# Nanobody design against an ArsR/SmtB family transcription factor

A tyrosine on a helix of the target, flanked by small alanines, was the landmark of this binding site. The target was an ArsR/SmtB family transcription factor from the Terrabacteria group, and the binder was a nanobody. All structures and binding outcomes here came from computation, with nothing measured.

Target sequence: MALAVRLKALADPTRLQLLAYLLAQPNQEACTCDLAPIVKLSEPTVSHHLKKLETSGILTKERHGMSVHYRVVPEAIHAIARTLDAGTLDLSGVL

Starting nanobody: QVQLQESGGGLVQPGGSLRLSCAASGSTSSIDHMGWYRQVPGKERELVATISKDGSTHFADSARGRFTISRGNAKNTVYLQMNNLKPEDTAVYYCWSFSFYSPNLATWGQGTQVTVSS

Computed backbone of the complex, before any changes:
Amino acid sequence: MALAVRLKALADPTRLQLLAYLLAQPNQEACTCDLAPIVKLSEPTVSHHLKKLETSGILTKERHGMSVHYRVVPEAIHAIARTLDAGTLDLSGVL
Amino acid sequence: QVQLQESGGGLVQPGGSLRLSCAASGSTSSIDHMGWYRQVPGKERELVATISKDGSTHFADSARGRFTISRGNAKNTVYLQMNNLKPEDTAVYYCWSFSFYSPNLATWGQGTQVTVSS
């Protein structure tokens, strides 16, 4: 997947806040119902943002009974971090 | 950096009440949310309640209507008032703080045991 797609999905203050909260969770996952109060938005609005992160490959969606949970894909985060590190920048995947 | 110190856990009979306290120290002005999670052995840590910097509160379904969360006068202490306690509320309760912009994002307390038994 092109790294630019993931960076574009992260270029939003709300999506960065959602990611920050998820990264801080014990299993890097949470339901929309718990995420919405943290960013102070409605559940449908938060679900819209989470879908954009999921489509980019940064999050996965999981059903836990009747609730929907989102979880961070650690490999996606690590790949972004490695590419942006000035000492290891590889532009072949970004340009 | 933020440090959290919990207190107030213990043994209580069903229908009883406990008040948990969590004192935060260090870089507390950067905290965006504080709250409480709990963990039953063998299960994942679950959210109980949160309170944001502006005083807004949120509760998990299991806690709504029985628990309240508040801040102390200095805003560095958060209280969880637990009423009408049930055996299923038995768990280790962890204080939690979160900052969107801190390098560590979250800090956890060491936990305080709450046991609801006759």
């Amino acid at each position: 997947m092109a790294l630019a797609v993931r960076l574009k999905a992260l270029a939003d203050p709300t999506r960065l806040q959602l990611l920050a909260y998820l990264l801080a969770q014990p299993n890097q996952e949470a339901c929309t119902c718990d995420l919405a109060p943290i960013v102070k938005l409605s559940e449908p609005t938060v679900s819209h943002h989470l879908k954009k992160l999921e489509t980019s490959g940064i999050l996965t969606k999981e059903r836990h009974g009747m609730s929907v949970h989102y979880r961070v894909v650690p490999e996606a985060i690590h790949a972004i971090a490695r590419t942006l590190d000035a000492g290891t920048l590889d532009l072949s995947g970004v340009l | 950096q933020v440090q959290l110190q919990e207190s107030g856990g213990g043994l209580v009979q069903p229908g009883g009440s406990l008040r948990l306290s969590c004192a935060a120290s260090g870089s507390t002005s950067s905290i965006d949310h504080m709250g409480w999670y709990r963990q039953v052995p063998g299960k994942e840590r679950e959210l109980v309640a949160t309170i944001s910097k502006d005083g807004s509160t949120h509760f998990a379904d299991s806690a709504r209507g029985r628990f309240t969360i508040s801040r102390g006068n200095a805003k560095n202490t958060v209280y969880l008032q637990m009423n009408n306690l049930k055996p299923e509320d038995t768990a280790v309760y962890y204080c939690w703080s979160f900052s969107f912009y801190s390098p560590n994002l979250a800090t956890w307390g060491q936990g305080t045991q709450v046991t609801v038994s006759s």

Residues were numbered sequentially along each chain, without an antibody numbering scheme. The nanobody's CDR3 lay across the target helix bearing Q17, A20, Y21 and A24. CDR1 and CDR2 faced target D34, P37, I38 and K40, while the framework reached the Q25–N27 loop. All changes were in the nanobody, and each mutant was built on and compared with the reference, the best design up to that point.

## The D34–K40 stretch and the neighbouring helix

The first mutant was H33F+H58N. In CDR1, H33 had packed on target I38 and hydrogen-bonded to its backbone, while H58 in CDR2 had bonded to target D34 and rested on P37. In predicted binding, the advantage went to the reference. F33 kept the packing but had no polar group for the bond, N58 hardly reached its partners, and nanobody S52 lost its bond to target K40. These polar losses may have explained the drop.

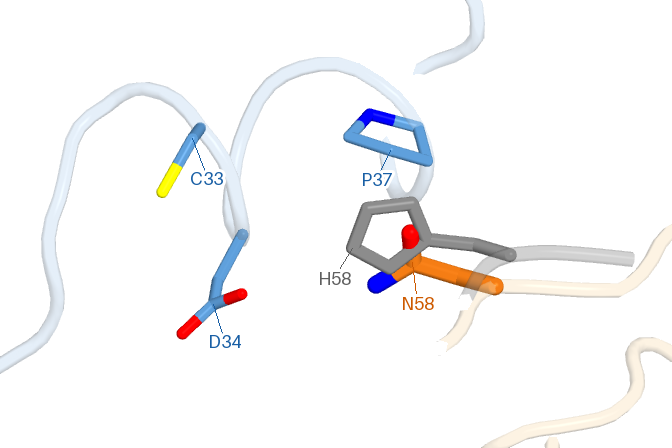
H58N near target C33, D34 and P37, with the old side chain gray, the new one orange and target residues blue. The close-ups each come from a single predicted structure, whose polar contacts are dashed; the text counts only contacts that most of the models share.

H33Y+A106D replaced the same histidine on target I38, along with a CDR3 alanine that grazed target A24. The mutant was expected to bind far more weakly than the reference. It had no reliable pose, although a charge beside nonpolar A24 was a plausible liability.

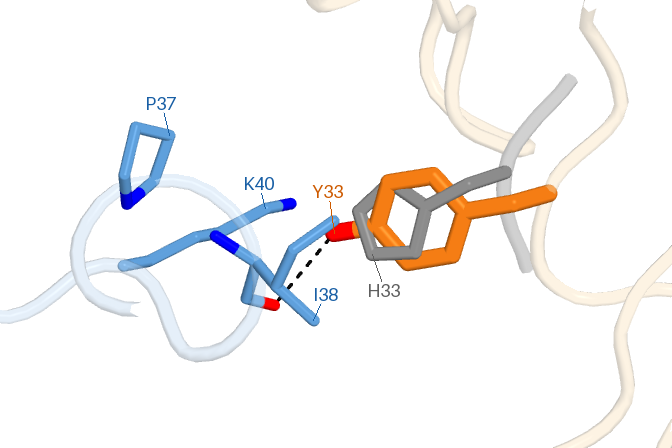
H33Y near target P37, I38 and K40.

D54T+F100D altered CDR2's salt bridge to target K40 and a CDR3 ring packed on target Q17, I38 and V39. As a result, predicted affinity fell sharply. The complex could not be modelled with confidence. Losing the charge pair or putting an acid on a largely hydrophobic patch could each have been responsible.

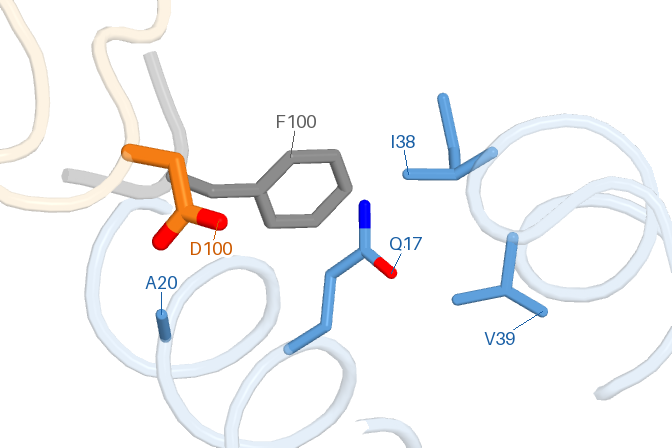
F100D near target Q17, A20, I38 and V39.

H58I+F100H changed the histidine on target D34 and P37, and again the ring on Q17, I38 and V39. Applied to the reference, the pair strongly disfavored binding in the prediction. No dependable pose emerged. Isoleucine could not hydrogen-bond to D34, and histidine offered less hydrophobic surface than phenylalanine, so both were suspects.

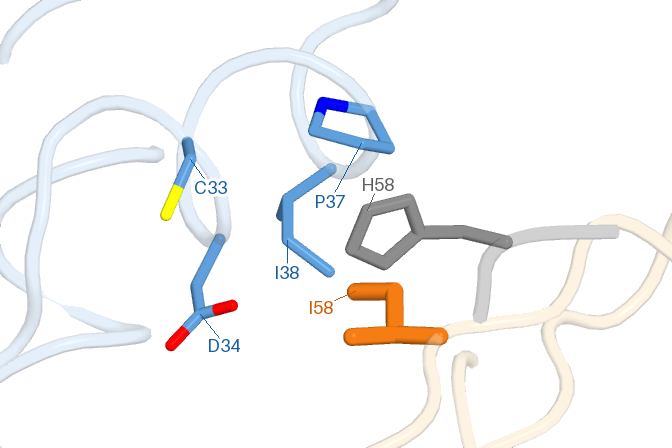
H58I near target C33, D34, P37 and I38.

H33Y+A106T revisited the residues at target I38 and A24. The computed comparison favored the reference. Y33 preserved the histidine's contacts and T106 only brushed A24, but nanobody S52 lost its bond to K40 and nanobody L105 left target A20. The setback was smaller than with H33Y+A106D, suggesting that position 106 tolerated threonine better than aspartate.

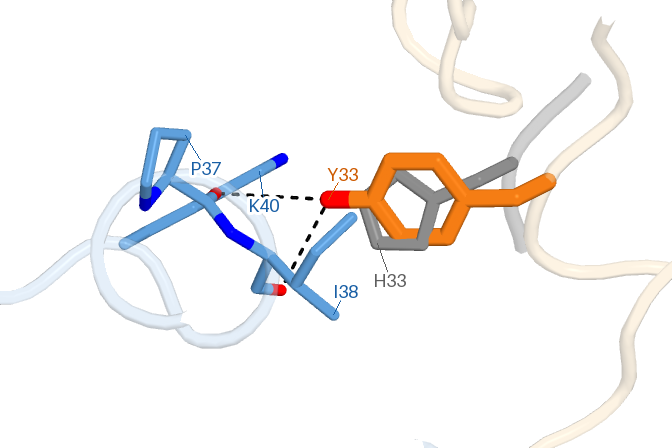
H33Y beside target P37, I38 and K40.

## The Q17–A24 helix and the K40 edge

S52D+F98W replaced a CDR2 serine bonded to target K40 and a CDR3 ring lying on target A20, Y21 and A24. The mutant was predicted to bind more weakly than the reference. Its pose was uncertain. An acid near lysine looked complementary, but it may have been badly placed, or the tryptophan may have fitted poorly.

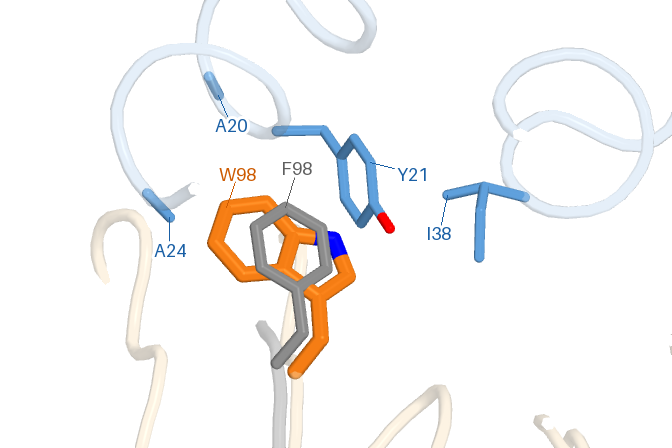
F98W near target A20, Y21, A24 and I38.

F100Y+A106G changed the ring on target Q17, I38 and V39 and the alanine at the edge of A24. With these changes, predicted affinity increased, and the mutant became the reference. Y100 packed on Q17 and A20, while G106 stayed marginal to the interface. Nanobody L105 gained target L23, and H33 picked up packing on Y21 while losing its backbone bond to I38. CDR3 may have settled better along the helix, though neither change could be credited alone.

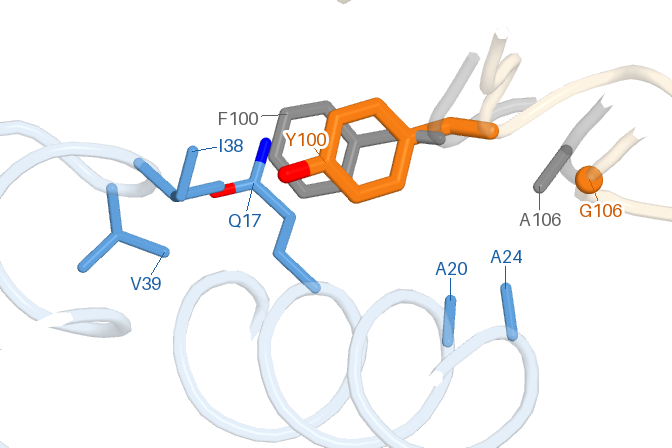
F100Y+A106G near target Q17, A20, A24, I38 and V39.

S56Y+H58N altered CDR2 residues that, in the new reference, hydrogen-bonded to target K40 and D34 respectively, with H58 also packing on D34 and P37. Applied to this design, the pair heavily disfavored predicted binding. Y56 leaned on K40 without bonding, N58 kept the D34 bond and P37 contact but no longer packed on D34, and nanobody H33 left Y21. A small polar partner may have suited the lysine better, although these shifts did not fully explain so large a loss.

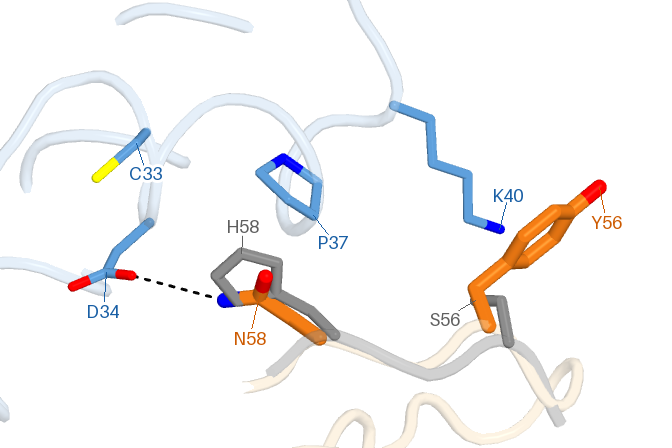
S56Y+H58N near target C33, D34, P37 and K40.

S52E+F98L replaced a serine now only just reaching target K40 and the ring on A20, Y21 and A24. The reference held a wide advantage in computed binding. No trustworthy pose was found. Leucine was hydrophobic but lacked a flat face to lay against the helix, and the longer acid may also have been hard to accommodate.

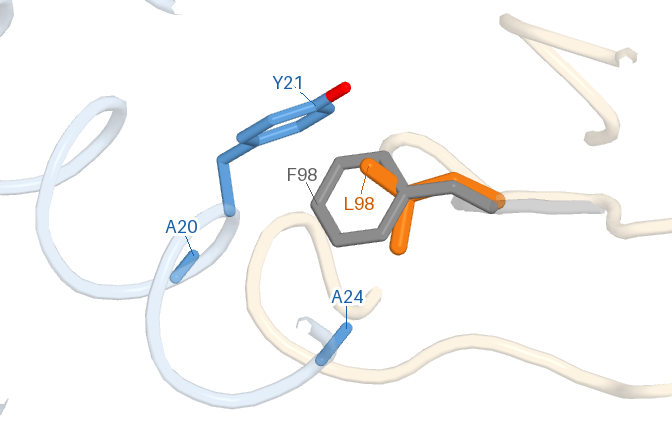
F98L near target A20, Y21 and A24, with the mutant laid onto the earlier design's pose.

H58F+Y100H changed the histidine on target D34 and P37 and the tyrosine on Q17 and A20. Much weaker binding than the reference's was expected. The placement was again unreliable. As with H58I+F100H, the mutant lacked a hydrogen-bond donor at 58 and had a smaller ring at 100, so the two effects remained entangled.

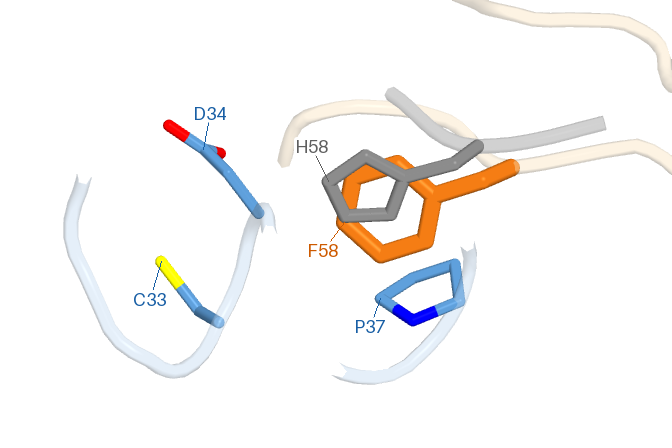
H58F near target C33, D34 and P37.

F98S+G106V altered the ring on target A20, Y21 and A24 and the glycine skirting A24. As a result, modelled affinity dropped steeply. There was no confident structure to inspect, but serine presumably left the hydrophobic patch uncovered, and valine may have constrained the loop.

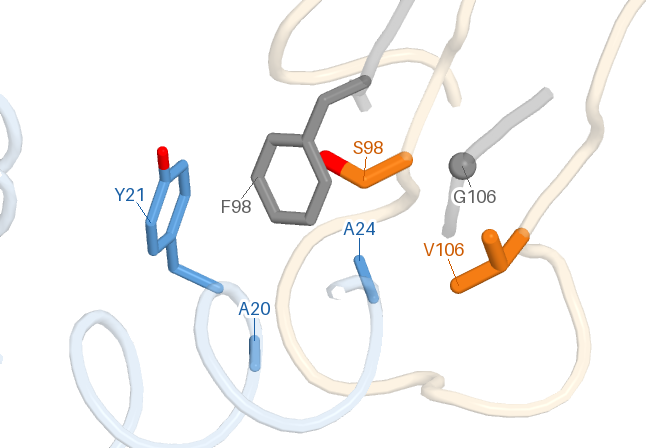
F98S+G106V near target A20, Y21 and A24.

## The surface around Y21, L23 and I38

H33R+G106P replaced the histidine now packed on target Y21 and I38, and the same glycine by A24. Applied to the reference, these changes were predicted to disfavor binding greatly. The model settled on no clear pose. Arginine brought a long charged chain to a hydrophobic spot, and proline restricted the backbone, either of which might have been disruptive.

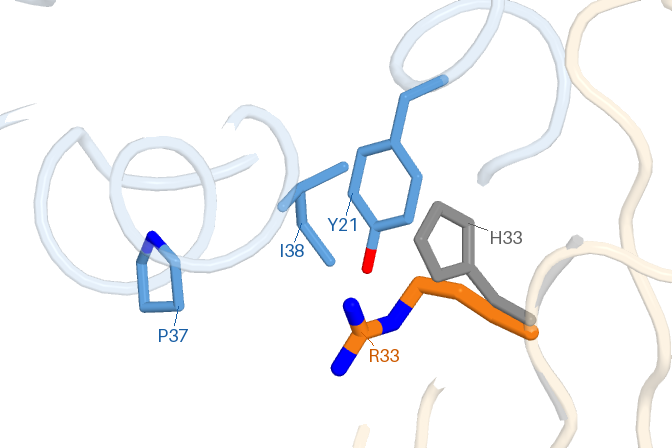
H33R near target Y21, P37 and I38.

S56E+L105F changed a serine bonded to target K40 and a CDR3 leucine packed on A20 and L23. The predicted advantage lay with the reference. E56 packed on K40 and formed a salt bridge, F105 kept the leucine's partners, and nanobody H33 lost its packing on Y21. The contacts did not clearly explain the result, and the added salt bridge was no guarantee of improvement.

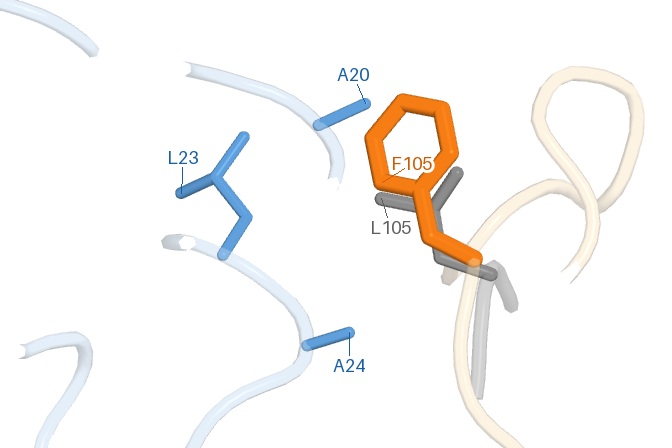
L105F near target A20, L23 and A24.

H33V+T50V replaced the histidine packed on target Y21 and I38 and a CDR2 threonine that scarcely touched them. The mutant was expected to bind more strongly, and it became the reference. Both valines made only light contact with Y21 and I38, so new contacts did not account for the gain. Removing polar groups beside a hydrophobic surface may have reduced the cost of shedding water, but the changes were not tested separately.

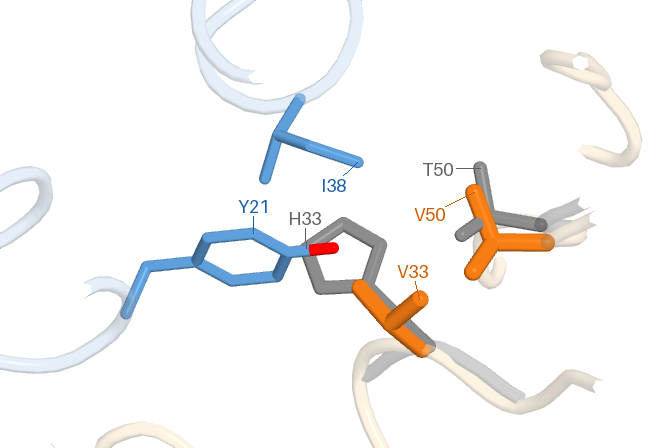
H33V+T50V near target Y21 and I38.

F98Y+L105R altered the ring on target A20, Y21 and A24 and the leucine on A20 and L23. With this pair, computed affinity decreased greatly. No credible pose resulted. Both changes added polarity against a mostly nonpolar helix face, a likely mismatch.

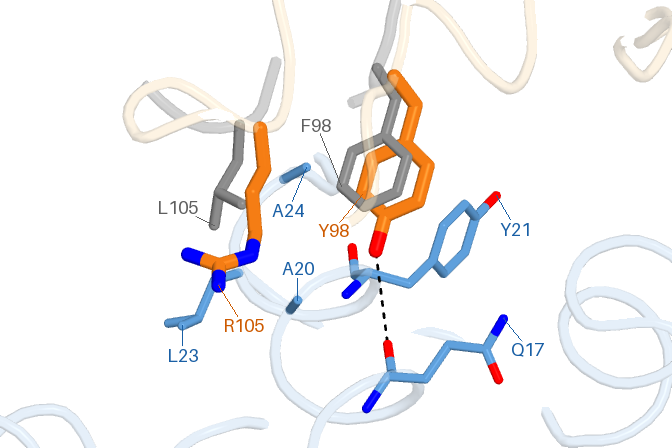
F98Y+L105R near target Q17, A20, Y21, L23 and A24.

F98W+G106S changed that ring on target A20, Y21 and A24 again, with the glycine bordering A24. Applied to the reference, the pair markedly disfavored predicted binding. W98 held only Y21, and S106 remained peripheral. Nanobody Y37 gained a bond to Y21 but left target P26, and nanobody P103 met A20 as Y100 lost it. The S52 bond to K40, present in this reference, also disappeared. The larger ring may have been unable to sit against the alanines, shifting the interface.

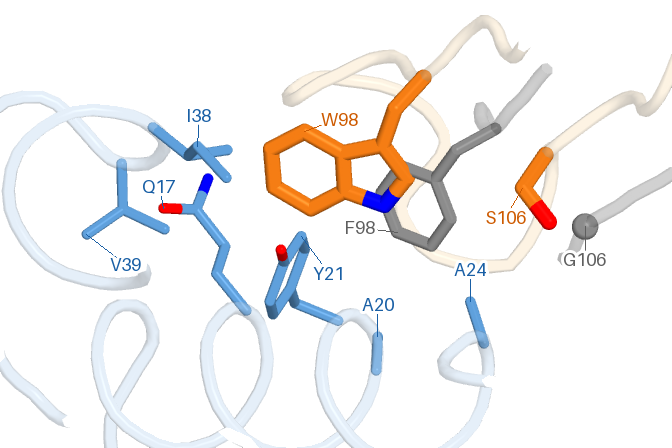
F98W+G106S near target Q17, A20, Y21, A24, I38 and V39.

## The complex as a whole

The best design carried H33V+T50V+F100Y+A106G. It was predicted to bind far better than the starting nanobody, with moderate confidence in the modelled interface.

Final nanobody: QVQLQESGGGLVQPGGSLRLSCAASGSTSSIDVMGWYRQVPGKERELVAVISKDGSTHFADSARGRFTISRGNAKNTVYLQMNNLKPEDTAVYYCWSFSYYSPNLGTWGQGTQVTVSS

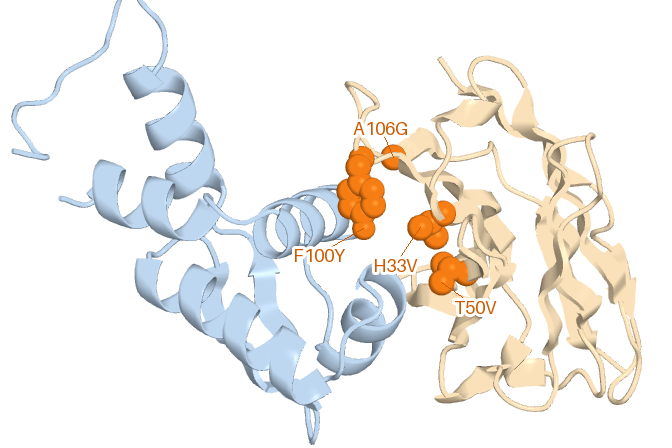
The whole final complex, with the target pale blue, the nanobody pale orange and side chains differing from the start as orange spheres.

## What the target wanted

The predictions favored hydrophobic cover on the target's Q17–A24 helix, supplied by nanobody W96 on Y21, F98 on A20, Y21 and A24, Y100 on Q17 and A20, and L105 on A20 and L23. Small residues were favored nearby, with valines at 33 and 50 and glycine at 106.

At the edges, the favored partners were mostly polar: nanobody H58 for target D34 and P37, and S52, D54 and S56 for K40. The framework, left unchanged, contributed Y37, E44, R45 and W108 at the target's Q25–N27 loop and L47 at D34.

Because changes came in pairs, the cautions were provisional. The predictions argued against replacing nanobody F98 or H58, against bulkier residues at 33 or 106, against histidine at 100, against charges facing the hydrophobic helix, and against adding more acids around target K40.